User: The target is a DUF3037 domain-containing protein from Actinomycetota: MRDVYEYAVIRVVPRVERGELINAGVVLYCQPRDYLCARVELDETRLHALDAHADVDGVRHALGAYELSCTTDAGPLGGEPLGSRFRWLTAPRSTIVQTGPVHAGLTADPGAELERLVARLVRSL

The starting nanobody, numbered sequentially, is: EVQLVESGGGVVQPGGSLRLSCAASGFTVSEYGLYWYRQAAGIERELIAYINTKGKTYYVDSVKGRFTISRDNSENTMYLQMNSLRAEDTGLYYCARLESDDDSDSVLLDEKLHWGQGTLVTVSS

Backbone model:
Amino acid sequence: MRDVYEYAVIRVVPRVERGELINAGVVLYCQPRDYLCARVELDETRLHALDAHADVDGVRHALGAYELSCTTDAGPLGGEPLGSRFRWLTAPRSTIVQTGPVHAGLTADPGAELERLVARLVRSL
Amino acid sequence: EVQLVESGGGVVQPGGSLRLSCAASGFTVSEYGLYWYRQAAGIERELIAYINTKGKTYYVDSVKGRFTISRDNSENTMYLQMNSLRAEDTGLYYCARLESDDDSDSVLLDEKLHWGQGTLVTVSS
């Protein structure tokens, strides 16, 4: 019942030259279940703690592009298979919004796992 | 004591082939999920292939069609046949076994694997 999935944390690096970051989302791909989805949640207080002059609207727009790239046929990834989208979204980059490394797990429910990872890895509790 | 020992790594030209072996002791290979990971310099380990207790296989997209995971129960050994090797396949290759599992719907593999020591594969002209 459990299938292999891959995920990466979506991070915000407001000043790339400093290398300081916050976690702001998760993208998850489960090939056996044809599932690709991202969930983003930006904590503006933590962002401003790293860079008081951060362009919050620009960051939110870039984060939203991860969610849209998983589900929409519009945009630069429109028409691509889900695996190709995941590889593009998780490719190493030196941009303000980028992912961390790809990790793997087993899940019986990739949607529930995505929410669990966001709660565990993104939210401050 | 559970032990996994990888062998078969070496230097090979692009387009070449290698077969890695993972000799197991302290457990029976047919009774556990078995995994191959690789680690390039400066990067965390990444999953590349998986075989479950029923012989179902999984491959990440970057190796699918080029790599084949298998096991030989009479030799208590898992294999990774690697064909059409590319420079980006260079790295330290680990075999791993899933720890005894519970009824959890989800498992993060990085936290639940017994690891071997690794064998180095270098693909270069």

Reply: All structures and binding effects here are computed predictions, not measurements.

User: Binder Leu109 rests on target Ala104, Gly105 and Leu106, pairing backbones with Ala104. Does leucine 109 to arginine make a stronger binder?

Reply: No, it is predicted to be far weaker. No reliable bound arrangement emerges, probably because a long, charged side chain suits this nonpolar patch poorly.

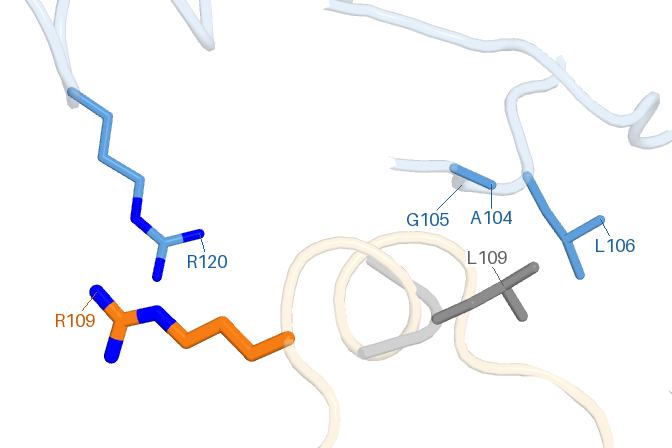
Leucine 109 (gray) to arginine (orange), overlaid on the earlier pose, with target Ala104, Gly105, Leu106 and Arg120 (blue). Each close-up shows one of several predicted models, with close polar atoms joined by dashes; the text goes by what most predictions agree on, which may be fewer bonds.

User: Binder Ser100 has no lasting target contact. Any penalty from serine 100 to glutamate?

Reply: None; it's a predicted bonus, and this candidate becomes the current lead. Glutamate finds no steady partner either, so contacts don't explain the gain.

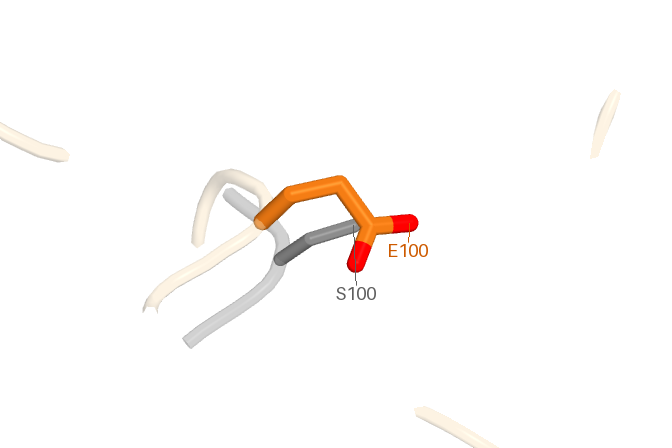
Serine 100 to glutamate, with no target residue near enough to draw.

User: Binder Tyr35 grazes target Leu106. Is tyrosine 35 to phenylalanine an upgrade?

Reply: Yes, a predicted upgrade, and it is kept. Phenylalanine still only brushes Leu106, but binder Tyr50 and Val107 now settle against that residue. Removing the hydroxyl may let this hydrophobic cluster close up.

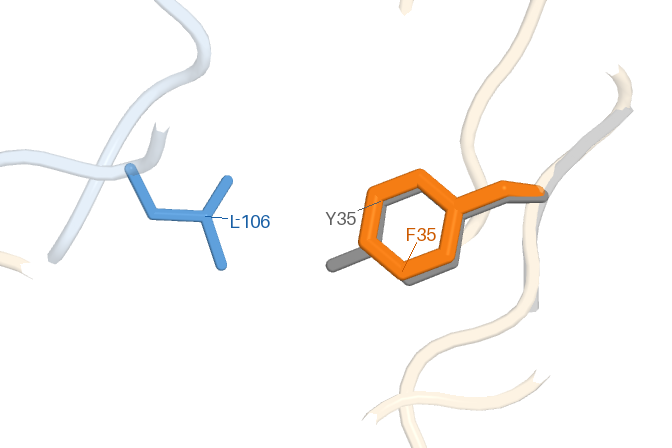
Tyrosine 35 to phenylalanine, beside target Leu106.

User: Binder Asp110 lies against target His103 and hydrogen-bonds to it. Does aspartate 110 to proline impair binding?

Reply: Yes, predicted binding is severely impaired. Proline loses His103 and the binder shifts, gaining contacts with target Met1, Arg2 and Leu106 while its framework loses contacts with target Pro101, Ala104 and Gln31. Backbone strain may compound the missing hydrogen bond.

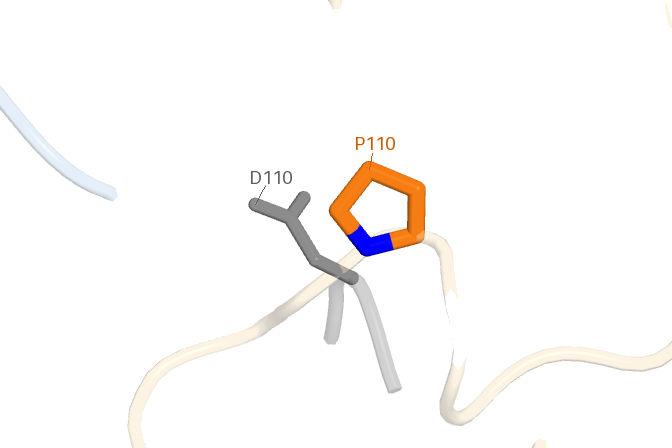
Aspartate 110 to proline, with the old binder overlaid on the new pose.

User: Binder Leu108 nestles against target Tyr7 and Leu117. Is the leucine 108 to aspartate candidate stronger?

Reply: No, it is predicted to bind about as well, so leucine stays. Aspartate hydrogen-bonds to Tyr7, perhaps offsetting the packing lost here and between binder Val107 and target Leu106.

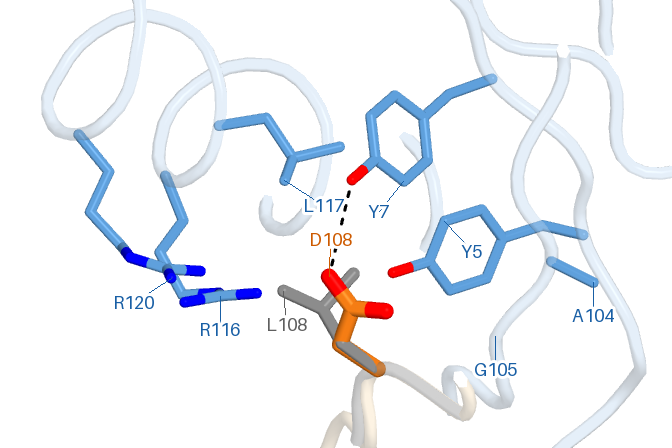
Leucine 108 to aspartate, among target residues including Tyr7, Leu117 and Arg120.

User: Binder Asp105 touches target Ala108, and their backbones hydrogen-bond. Any penalty from aspartate 105 to asparagine?

Reply: None predicted, and no bonus either, so the current lead stands. Asparagine keeps both contacts, suggesting the charge is dispensable in this design.

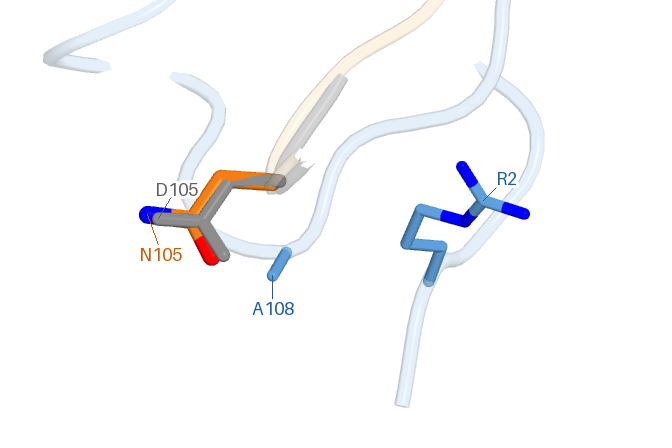
Aspartate 105 to asparagine, with target Arg2 and Ala108.

User: In CDR2, binder Tyr58 covers target Val4, Gln31 and Pro32 and hydrogen-bonds to Glu6. Is tyrosine 58 to leucine an upgrade?

Reply: No, a predicted downgrade. Leucine retains only Val4 and Pro32, and binder Asp61 loses its bond to Gln31, though binder Leu98 gains packing against target Leu106. This partly polar surface probably prefers tyrosine's broad ring and hydroxyl.

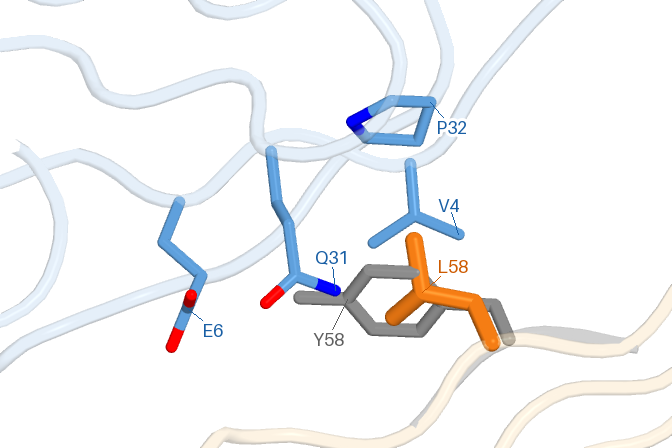
Tyrosine 58 to leucine, with target Val4, Glu6, Gln31 and Pro32.

User: Returning to binder Asp105, paired with target Ala108, does aspartate 105 to glutamine impair binding?

Reply: No; predicted binding is left intact, though the substitution isn't adopted. Glutamine keeps the Ala108 contacts and also reaches target Asp109. The position is likely tolerant because its hydrogen bond uses the backbone.

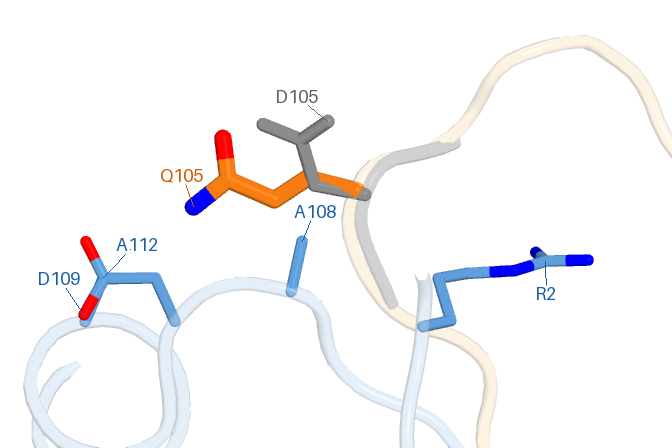
Aspartate 105 to glutamine, with target Arg2, Ala108, Asp109 and Ala112.

User: Binder Leu98 skims target Arg2 and Leu106. Does leucine 98 to valine give a stronger binder?

Reply: No, it is modelled as weaker. Valine makes no lasting target contact and may be too short to fill the space beside Leu106.

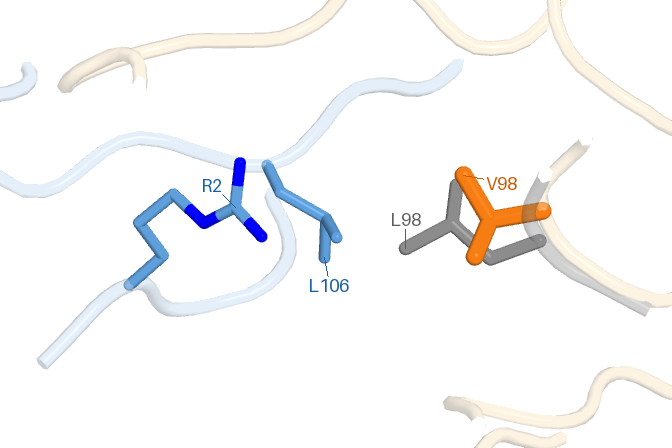
Leucine 98 to valine, with target Arg2 and Leu106.

User: At that same lightly touching position, any penalty from leucine 98 to glutamate?

Reply: Yes, a large predicted penalty. Glutamate still grazes target Arg2 and Leu106, so contacts alone don't explain it. Partly burying a charge beside Leu106 may be costly.

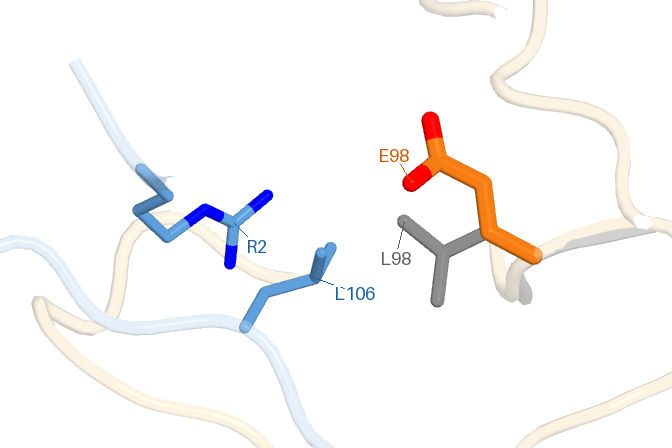
Leucine 98 to glutamate, with target Arg2 and Leu106.

User: Binder Tyr59 makes a backbone hydrogen bond to target Gln31. Is tyrosine 59 to arginine an upgrade?

Reply: No, more of a sidegrade in the predictions, and tyrosine stays. Arginine only brushes Gln31, suggesting that bond contributes little.

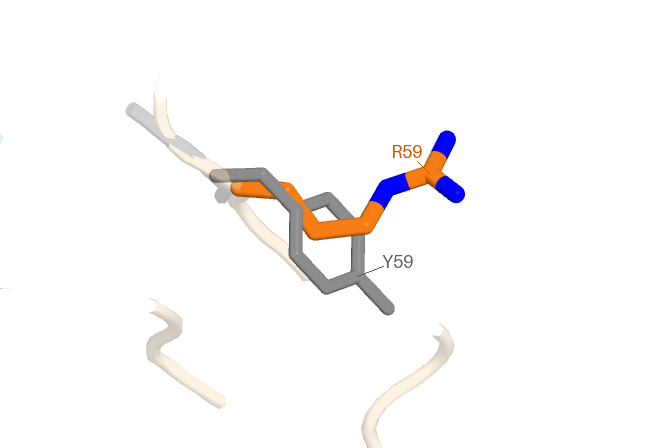
Tyrosine 59 to arginine, with no target residue near enough to draw.

User: Binder Glu111 forms a salt bridge with target Arg120 in the starting design, but has no steady partner in the current lead. Does glutamate 111 to serine impair binding?

Reply: No; computed binding is about the same, and the current lead is unchanged. Serine also lacks a partner, so this position seems peripheral.

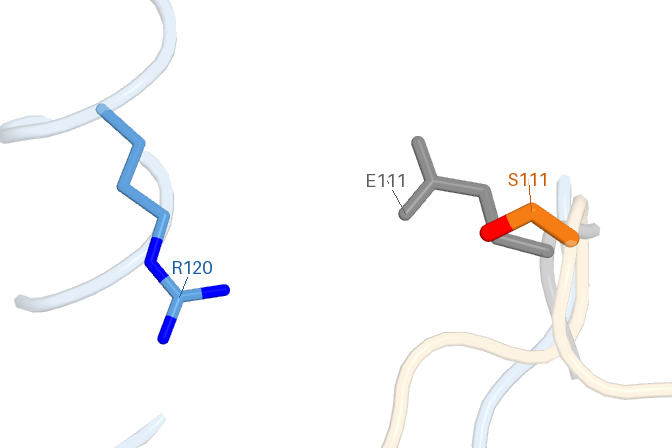
Glutamate 111 to serine, with target Arg120.

User: Binder Leu108 still sits against target Tyr7 and Leu117. Is the leucine 108 to arginine candidate stronger?

Reply: Yes, it is predicted to be stronger and becomes the current lead. Arginine keeps both contacts, hydrogen-bonds to Tyr7 and lies along target Arg120 despite their like charges. Target Arg116 also gains a salt bridge with binder Asp105 and a hydrogen bond with binder Ser106. Arginine's long stem and polar tip probably combine packing with hydrogen bonding, whereas aspartate trades one for the other.

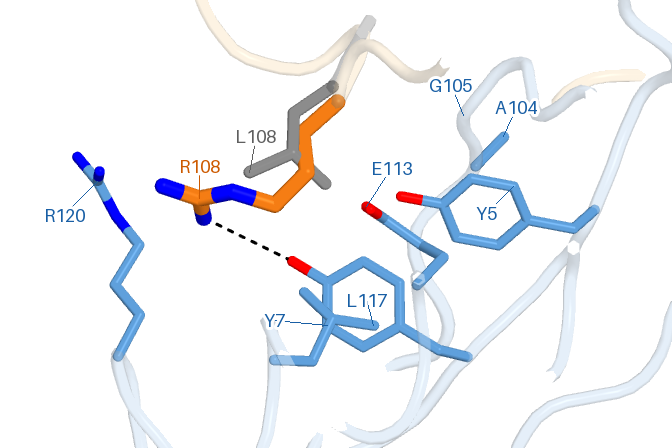
Leucine 108 to arginine, among target residues including Tyr7, Glu113, Leu117 and Arg120.

User: Binder Asp110 still holds target His103. Any penalty from aspartate 110 to alanine?

Reply: Yes, a predicted penalty. Alanine lets go of His103, and CDR3 loses bonds to target Arg2 and Ala108 while gaining contacts with Leu106, Arg116 and Arg120. The aspartate may help position the whole loop.

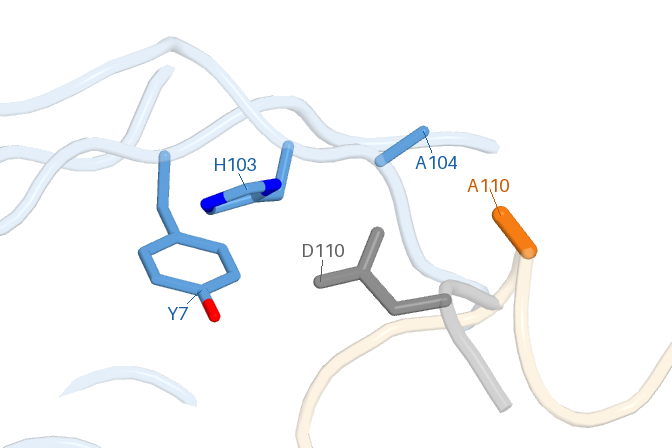
Aspartate 110 to alanine, with target Tyr7, His103 and Ala104.

User: Binder Leu109 spans target Ala104, Gly105 and Leu106. Is leucine 109 to glycine an upgrade?

Reply: No, a steep predicted downgrade. The backbone bond to Ala104 survives, but this residue's packing disappears, as do a CDR3 hydrogen bond to target Arg2 and the salt bridge to Arg116. Binder Leu98 leans onto Leu106, apparently too little to compensate. Together with the arginine result, this suggests position 109 needs nonpolar bulk.

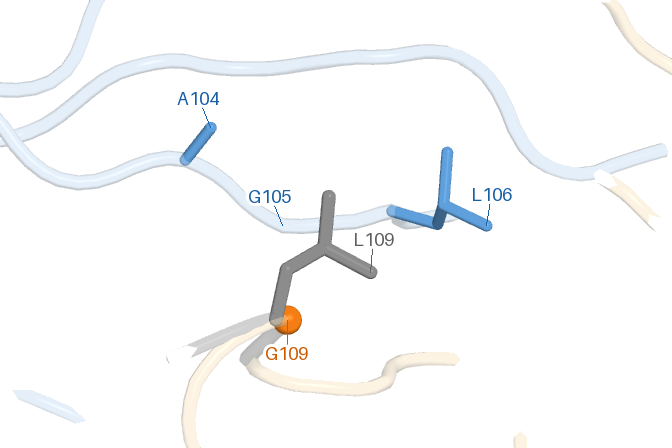
Leucine 109 to glycine, with target Ala104, Gly105 and Leu106.

User: Given binder Asp110's hydrogen bond to target His103, does aspartate 110 to glutamate impair binding?

Reply: Yes, modelled binding is impaired. Glutamate misses His103 and the binder shifts, gaining contacts with target Arg87 and Leu106 but losing bonds to Arg2 and Ala108. Since the charge is unchanged, aspartate's shorter reach probably matters.

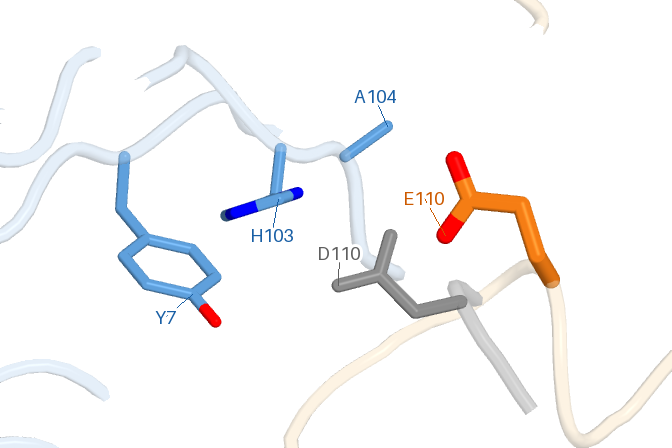
Aspartate 110 to glutamate, with target Tyr7, His103 and Ala104.

User: Which design is best overall?

Reply: The one combining serine 100 to glutamate, tyrosine 35 to phenylalanine and leucine 108 to arginine. It is predicted to bind far better than the start, with a confidently modelled interface.

Its sequence is: EVQLVESGGGVVQPGGSLRLSCAASGFTVSEYGLFWYRQAAGIERELIAYINTKGKTYYVDSVKGRFTISRDNSENTMYLQMNSLRAEDTGLYYCARLEEDDDSDSVRLDEKLHWGQGTLVTVSS

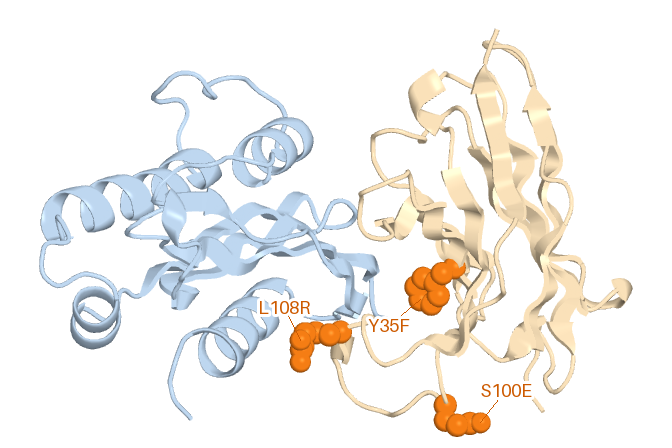
The final complex, with the target pale blue, the binder pale orange and the substituted side chains as orange spheres.

User: What does this target want from a binder?

Reply: The predictions favor a CDR3 whose backbone, at binder positions 105, 107 and 109, pairs with target Ala108, Leu106 and Ala104. Along that loop, they favor hydrophobic leucine at 109, a short aspartate at 110 for target His103, and arginine at 108 to both pack and hydrogen-bond against target Tyr7. Around target Leu106, they prefer the binder's nonpolar Phe35 and Leu98, while binder Tyr58 supplies a broad ring for target Val4, Gln31 and Pro32. Binder Glu100 helps for unclear reasons, and positions 59, 105 and 111 tolerate the substitutions tried.

On the binder, the predictions argue against arginine or glycine at 109, shortening or adding negative charge at 98, swapping the ring at 58 for leucine, and replacing Asp110, even with glutamate and especially with proline.